Engineer: A tryptophan sits on one strand of this site, just past a loop rich in glycines and acidic residues. The target is a cupin type-2 domain-containing protein, and the binder is a nanobody.

Target sequence: MDFIPVNETVKTPAERFTGDVYLTMIKTPEPPSRLVASLVRFTPGARTNWHSHAVGQTLHVTEGAGLVVNRDGQVIRMRAGDTVWTPPGEEHWHGGTNTNCMSHLAMLEGPEEGGDGTTWLEPVTDDQYRTAHDA

Starting nanobody: EVQLVESGGGVVQPGGSLRLSCAASGSDRNPNYMYWYRQAAGIERELIATISIEGKTTYVDSVKGRFTISRDNSENTMYLQMNSLRAEDTGLYYCAALYYDILNVGYYWGQGTLVTVSS

Computed backbone of the complex, before any changes:
């Protein structure tokens, strides 16, 4: 067994996120495991683009409150201690509330049959964010 | 699109050697991990060797000491040097590659190259 020191925190790319979002890699994949685990921190109003995961994604909130929204307009509000599963292929976005920061673990896998685990789509507009946030 | 192409398979006598290659293309970066798998007839695909982008390697016991995985990041190519080959090493050899970045893990397979160890 190995101790893994805390990795450098990086700012996420503006091509995939709106607002300021910071990520710390918790665990990189090591064969035979295909798991990636990251701690992701959202500033108020910050969020991912729309995206989907080939094998799904588990989100576990460690601090604050946030939301996960799918193309059907379903909104899940989550807070520290909550877990949200986004199933394979479901297009969604997630982010913090417009008033406070939110942190969560993101756990996802590379697909066994091959290909990318994440498909990134368009940014979430301010109108889309406000509609979901105020729903 | 990431593509992996294996080469170097063939027929060899027991005790012989082969060197397999796996060329990766379709990405601006090197894979974070590369892998050799093998599949004998009627058996599930077996991971036999791994190499990280930093050059760290692992091997299953059945090939340790006989096989050497290496990579050349400037050529985006991985190799498997197979020495002291045995009949049980016969099978289809696949390379695989894993890329990860922010909230993404991609995993890709080659089509395989056949290795036959027989007299």
């Amino acid at each position: 067994m190995d101790f893994i020191p805390v990795n450098e925190t990086v700012k996420t790319p503006a091509e995939r996120f709106t607002g300021d979002v910071y990520l710390t890699m918790i665990k990189t994949p090591e064969p035979p495991s295909r798991l990636v685990a990251s701690l992701v921190r959202f500033t108020p109003g910050a969020r991912t683009n729309w995206h989907s995961h080939a094998v799904g994604q588990t989100l576990h909130v460690t601090e604050g409150a946030g939301l996960v929204v799918n193309r059907d307009g379903q909104v899940i509000r989550m807070r520290a201690g909550d877990t949200v599963w986004t199933p394979p292929g479901e297009e969604h976005w997630h982010g913090g509330t417009n008033t406070n920061c939110m942190s969560h673990l993101a756990m996802l896998e590379g697909p066994e049959e091959g290909g990318d685990g994440t498909t990134w789509l368009e940014p979430v507009t301010d109108d889309q964010y406000r509609t979901a946030h105020d729903a | 699109e990431v593509q992996l192409v294996e080469s170097g398979g063939g027929v060899v006598q027991p005790g012989g050697s082969l060197r397999l290659s796996c060329a990766a293309s379709g990405s601006d970066r090197n894979p974070n991990y590369m892998y050799w798998y093998r599949q004998a007839a009627g058996i599930e695909r077996e991971l036999i060797a791994t190499i990280s982008i930093e050059g760290k390697t692992t091997y299953v016991d059945s090939v340790k000491g006989r096989f050497t995985i290496s990579r050349d990041n400037s050529e985006n190519t991985m190799y498997l040097q197979m020495n002291s080959l045995r009949a049980e090493d016969t099978g289809l050899y696949y390379c695989a590659a894993l890329y990860y970045d922010i909230l993404n893990v991609g995993y890709y397979w080659g089509q395989g190259t056949l290795v036959t160890v027989s007299s």

Analyst: That is the target's W120, and the nanobody's CDR3 reaches both it and the loop. Numbering is sequential along each chain, with no antibody scheme. Every structure and every effect on binding here is a computed prediction, not a measurement.

Engineer: What happens with Y35->R + Y100->F + D101->E in the binder? Y35 rests on the target's P31, Y100 lies against its M25, T28 and P29, and D101 forms a salt bridge with its R16.

Analyst: The predicted effect is strongly negative, and no reliable pose emerges. A charged arginine may be a poor substitute for a ring against proline, but the three changes cannot be separated here.

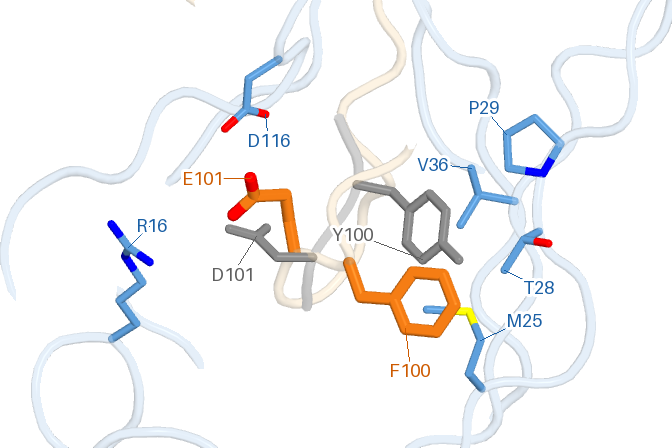
Y100->F + D101->E near target R16, M25, T28 and P29, with old side chains gray, new ones orange and target residues blue. The close-ups each come from a single predicted structure, whose polar contacts are dashed; the text goes by what most predictions agree on, which may be fewer bonds.

Engineer: And E54->D, at a CDR2 position with no lasting target contact?

Analyst: It scores level with the running best, still the starting design. The shorter acid also finds no partner, which probably explains the tie.

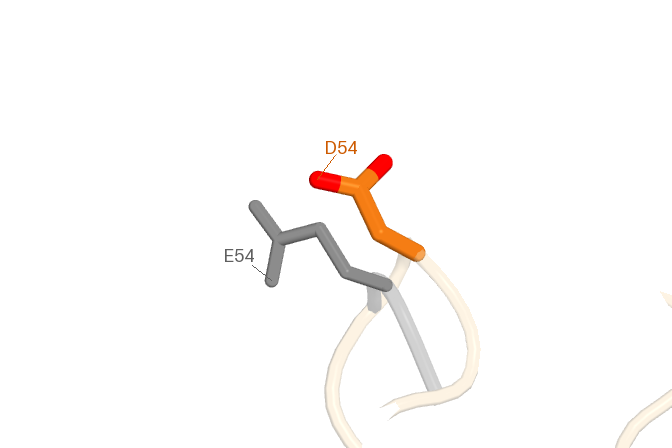
E54->D, with no target residue close enough to draw.

Engineer: Consider N104->K + V105->N + Y108->K. N104 hydrogen-bonds to the target backbone at G117 and T118. V105 nestles among target P29, V36, E109 and G110, pairing backbones with G117. Y108 touches target G115 and hydrogen-bonds to D116.

Analyst: This candidate scores far below the running best and cannot be placed with confidence. Lysines might seem suited to an acidic loop, but they probably cannot make up for disturbed hydrogen bonds and a polar residue in valine's niche.

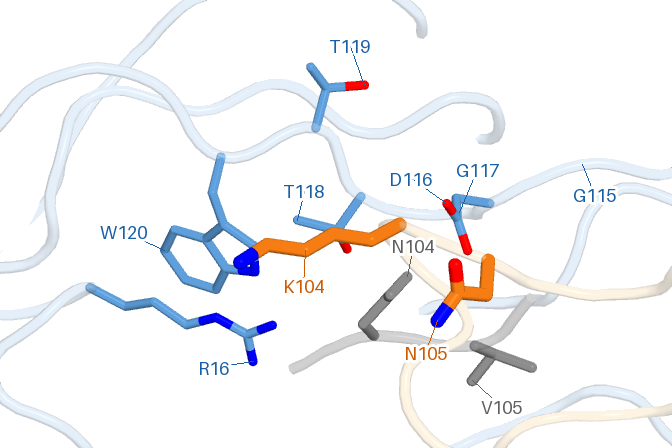
V105->N + N104->K laid onto the earlier pose, near target D116, G117 and T118.

Engineer: What about N104->Q + V105->I + Y108->N, at those same contacts?

Analyst: The predicted effect is neutral. Q104 keeps the bonds to the target backbone, I105 keeps valine's contacts, and N108 loses steady contact. Preserving an amide and a branched hydrophobe appears sufficient, even without the tyrosine.

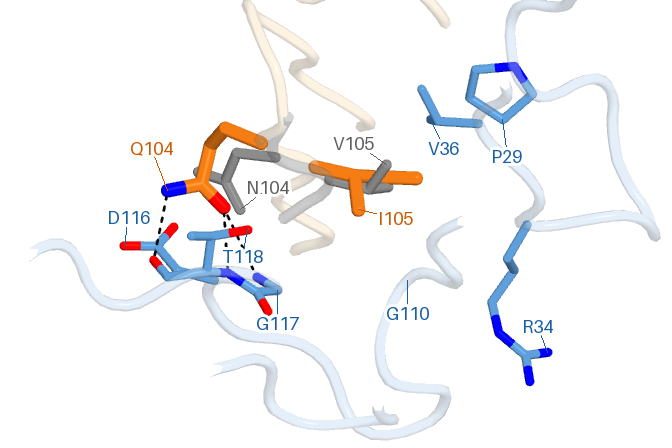
V105->I + N104->Q near target P29, V36, G117 and T118.

Engineer: In CDR2, T50 sits against target P31. How does T50->I fare?

Analyst: It scores about the same as the running best. Isoleucine meets the same proline, so threonine's hydroxyl seems unnecessary.

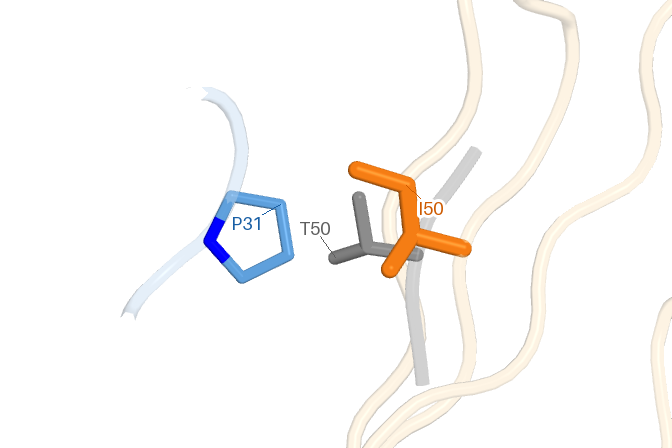
T50->I beside target P31.

Engineer: Take L98->I + G106->F + Y107->F. L98 touches target P29, G106 only grazes target G115 through G117, and Y107 shares a backbone hydrogen bond with G115.

Analyst: The prediction hardly moves. I98 stays on P29, F106 leans on target D116, and F107 adds target G114 while keeping the backbone bond. Binder N104 also gains a hydrogen bond to T118. There seems to be room for a ring, but the added contacts bring no evident benefit.

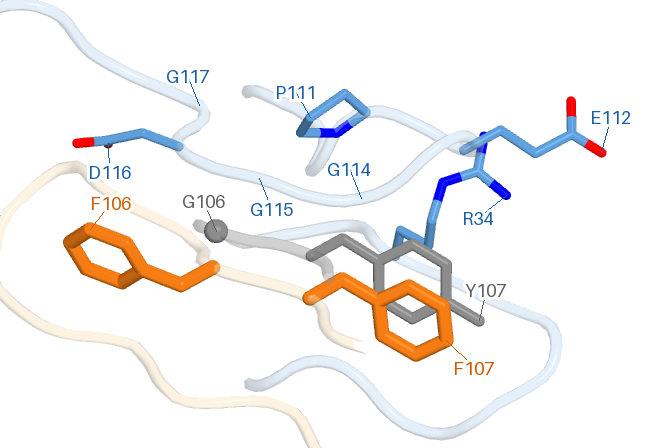
Y107->F + G106->F near target G114, G115 and D116.

Engineer: What of Y33->M + I102->W + L103->M? Y33 covers target E30 and P31, and I102 meets target T12, P13, F17 and L23. L103 touches target F17, L23 and W120, and its backbone bonds to T118.

Analyst: This one ties with the running best. M33 loses contact, W102 keeps isoleucine's partners, and M103 trades L23 for target V40 and H94. Binder V105 comes off P29. The patch seems to accept varied hydrophobic shapes, though gains and losses could be cancelling.

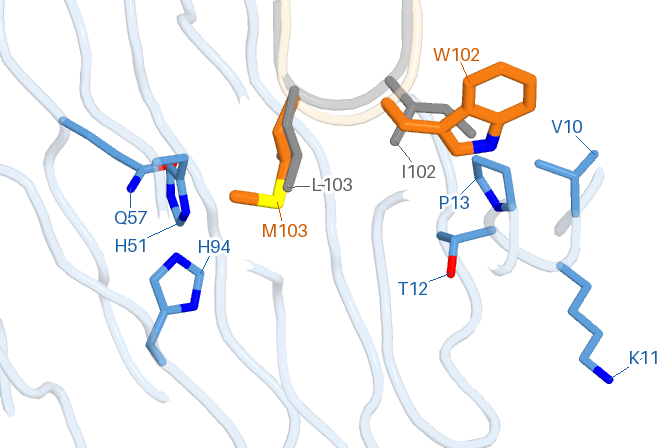
L103->M + I102->W near target T12, P13 and H94.

Engineer: And N104->L alone, replacing the amide that bonds to the backbone of target G117 and T118?

Analyst: It scores below the running best, without a dependable pose. Leucine is similar in size, but its side chain cannot hydrogen-bond. Since glutamine is tolerated, the amide is probably what matters.

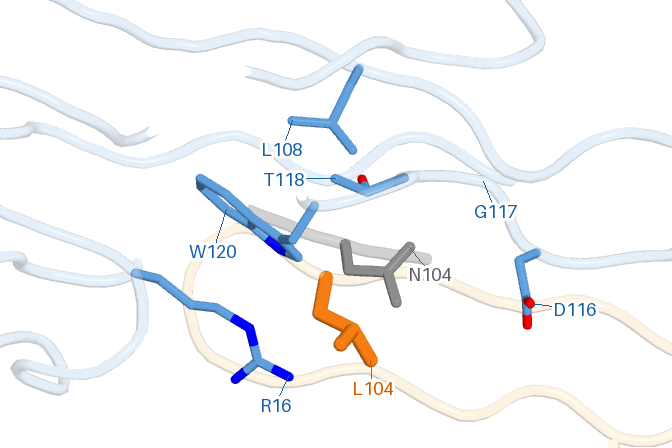
N104->L near target D116, G117 and T118.

Engineer: How about L98->V + Y100->F + L103->F? The old residues meet the target at P29, at M25, T28 and P29, and at F17, L23 and W120, respectively.

Analyst: There is no appreciable predicted effect. V98 only brushes P29, and F100 keeps T28 and P29 but loses M25. F103 holds F17 and W120 and swaps L23 for target V40 and A106. Staying hydrophobic seems enough here, and Y100's hydroxyl looks dispensable.

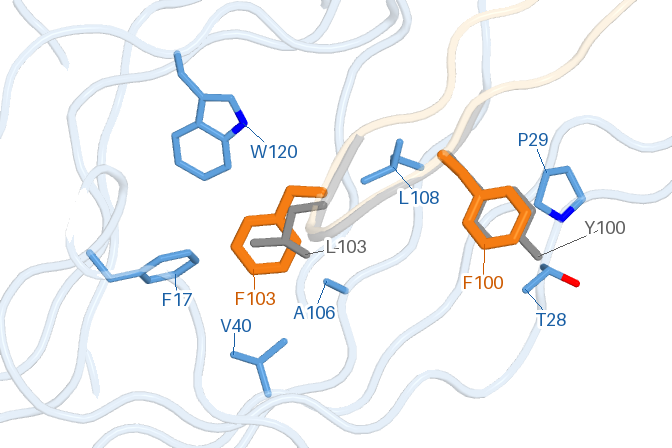
L103->F + Y100->F near target F17, T28, P29 and W120.

Engineer: Suppose Y33->A + L98->Y + L103->I. Y33 lies on target E30 and P31, L98 on P29, and L103 in the patch around W120.

Analyst: The predicted effect is negative, and the pose is uncertain. Alanine removes a ring, tyrosine may crowd P29, and isoleucine branches closer to the backbone than leucine. Any of these could be responsible.

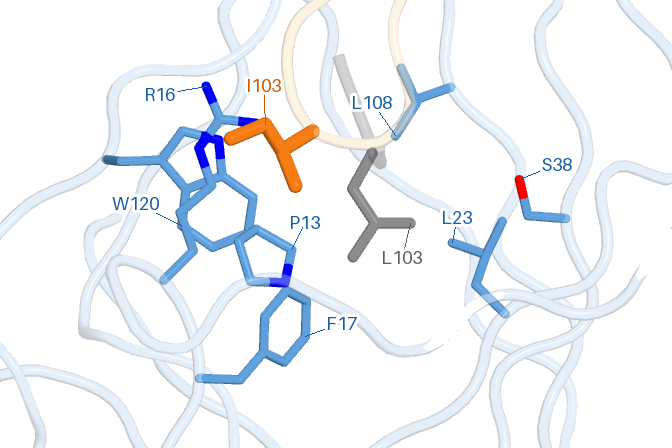
L103->I laid onto the earlier pose, near target F17, L23 and W120.

Engineer: What does T50->N + L103->D + Y108->F do? T50 touches target P31, L103 that same patch, and Y108 target G115 and D116.

Analyst: It scores below the running best, with no trustworthy contacts to read. Burying a charge beside F17 and W120 is a plausible cost, given that methionine and phenylalanine fit there, but that change is not isolated.

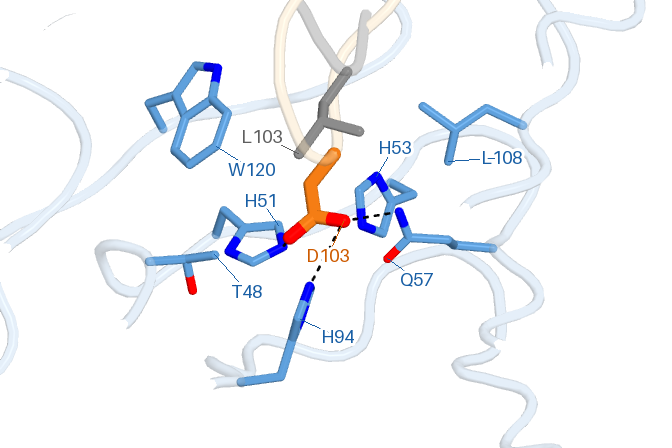
L103->D near target H51, H53, H94 and W120.

Engineer: And T50->F + Y100->N + N104->L? These replace contacts with target P31, with M25, T28 and P29, and with the backbone of G117 and T118.

Analyst: A large negative effect is predicted, and the placement is unreliable. N104->L is already unfavorable alone. Losing the ring at binder position 100 or adding bulk at 50 may deepen the loss.

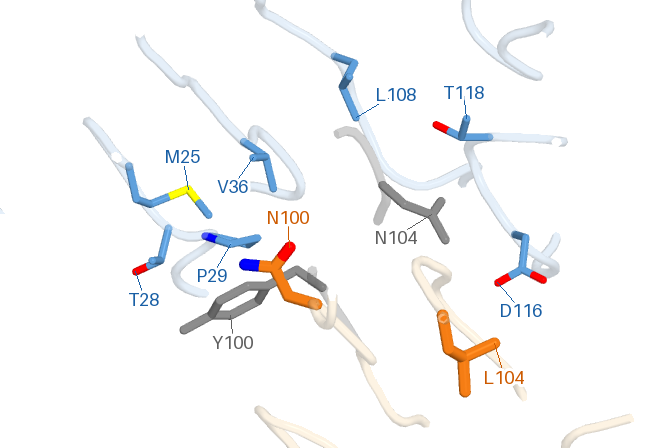
Y100->N + N104->L laid onto the earlier pose, near target M25, T28, P29 and T118.

Engineer: Y33->F removes the hydroxyl from the CDR1 ring over target E30 and P31. What follows?

Analyst: The candidate scores on a par with the running best. Phenylalanine keeps both contacts, suggesting that the ring supplies them.

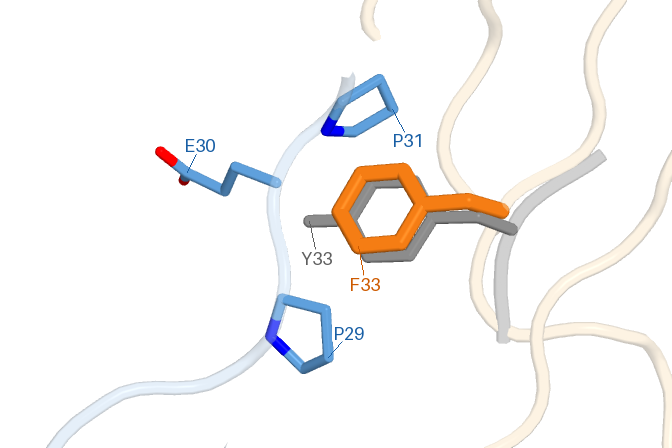
Y33->F beside target P29, E30 and P31.

Engineer: Consider N104->R + V105->D + Y107->L. All three old residues hydrogen-bond to the target backbone between G115 and T118, and V105 also fills the niche by target V36.

Analyst: The predicted effect is negative, with no settled pose. Aspartate would put a charge in a partly hydrophobic niche near the target's acidic E109, and arginine may not reproduce the amide's bonds. Both are inferences.

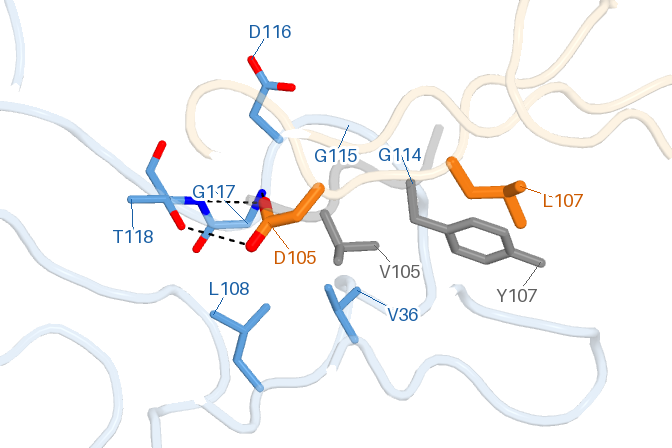
V105->D + Y107->L near target V36, G115 and G117.

Engineer: What about T50->I + D101->T + Y107->F? T50 meets target P31, D101 has the salt bridge to target R16, and Y107 pairs backbones with target G115.

Analyst: It scores above the starting design and becomes the running best, so all three changes carry forward. I50 stays on P31, while T101 gives up the salt bridge and only grazes target M25. F107 keeps its backbone bond and settles against target R34 and E112.

Nearby, binder I102 trades target F17 for V10. Binder L103 gains target P13 and R16, losing L23 and its bond to T118. T50->I is neutral alone and Y107->F is part of an earlier tie, so D101->T may let CDR3 reseat, though the combination could be what counts.

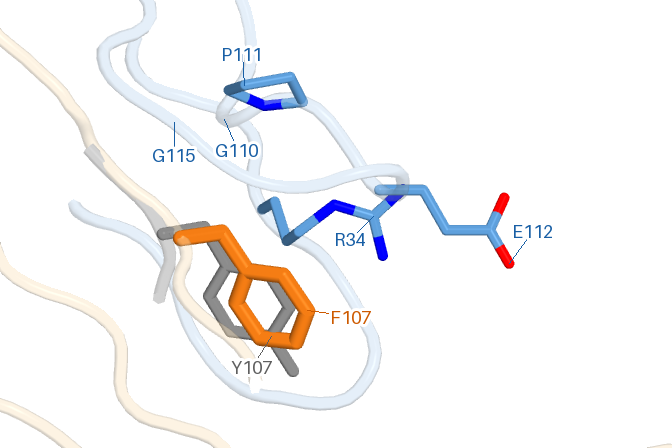
Y107->F near target R34, E112 and G115.

Engineer: On that design, how does I53->D fare? This CDR2 isoleucine has no consistent target contact.

Analyst: The predicted effect is positive, and D53 joins the running best. It has no consistent target contact either, so the contacts do not explain the gain.

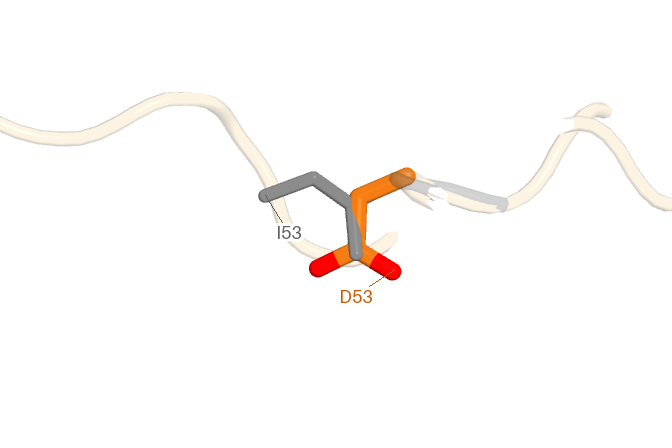
I53->D, with no target residue close enough to draw.

Engineer: And R29->F + E54->D + Y99->R? These lie in CDR1, CDR2 and CDR3, and none holds a contact with the target.

Analyst: This candidate scores above the running best, and all three changes are kept. None of the new residues steadily touches the target, but binder Y100 picks up target M25, a contact also seen at the start, and N104 now rests against target D116. An indirect effect on loop shape is possible, though no single change can be credited.

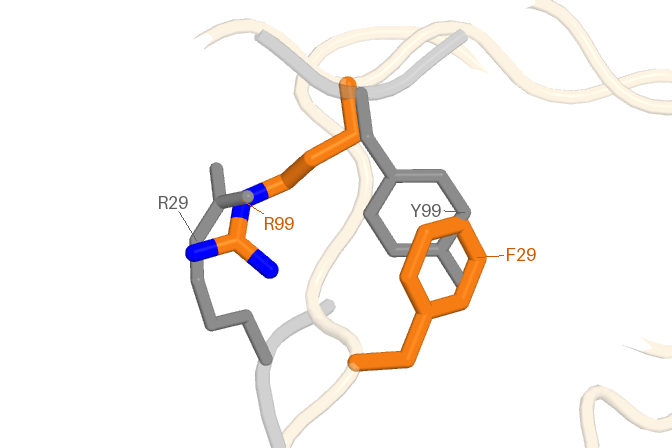
R29->F + Y99->R, with no target residue close enough to draw.

Engineer: Which design is the best overall?

Analyst: That one, carrying R29->F + T50->I + I53->D + E54->D + Y99->R + D101->T + Y107->F. It scores far above the start, and its predicted interface is confident.

Final nanobody: EVQLVESGGGVVQPGGSLRLSCAASGSDFNPNYMYWYRQAAGIERELIAIISDDGKTTYVDSVKGRFTISRDNSENTMYLQMNSLRAEDTGLYYCAALRYTILNVGFYWGQGTLVTVSS

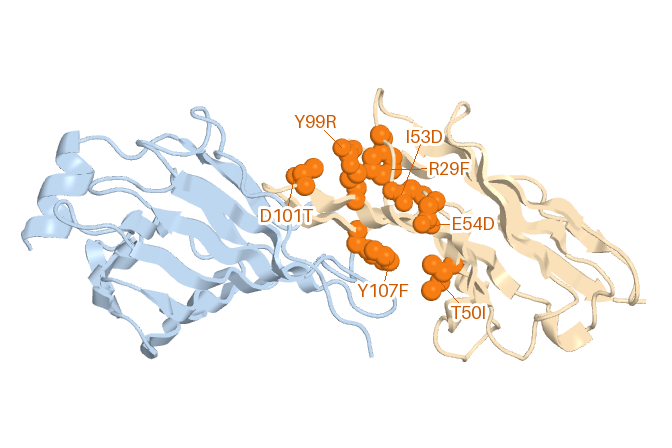
The whole final complex, with the target pale blue, the binder pale orange and side chains that differ from the start as orange spheres.

Engineer: So what does this target want from a binder?

Analyst: The predictions favor a CDR3 that combines hydrophobic contact with hydrogen bonds to the target backbone. Binder positions 102 and 103 suit sizeable nonpolar side chains, with I102 against target V10, L23 and M25, and L103 against P13, R16, F17 and W120. Position 104 suits an amide that bonds to target G117 and T118, and 105 suits valine or isoleucine beside target V36. An aromatic residue at 107 lies against target R34 and E112 while its backbone pairs with G115.

Around the target's P29 and P31, the favored design places rings at binder positions 33, 35 and 100 and aliphatic side chains at 50 and 98. The salt bridge to target R16 appears dispensable, and positions without direct contact, such as binder 53, can still matter.

The clearest thing to avoid is replacing the amide at binder 104 with a hydrophobe like leucine. The predictions also disfavor candidates with aspartate at 103, polar or charged residues at 105, or no ring at 35 or 100, although those warnings rest on combined changes.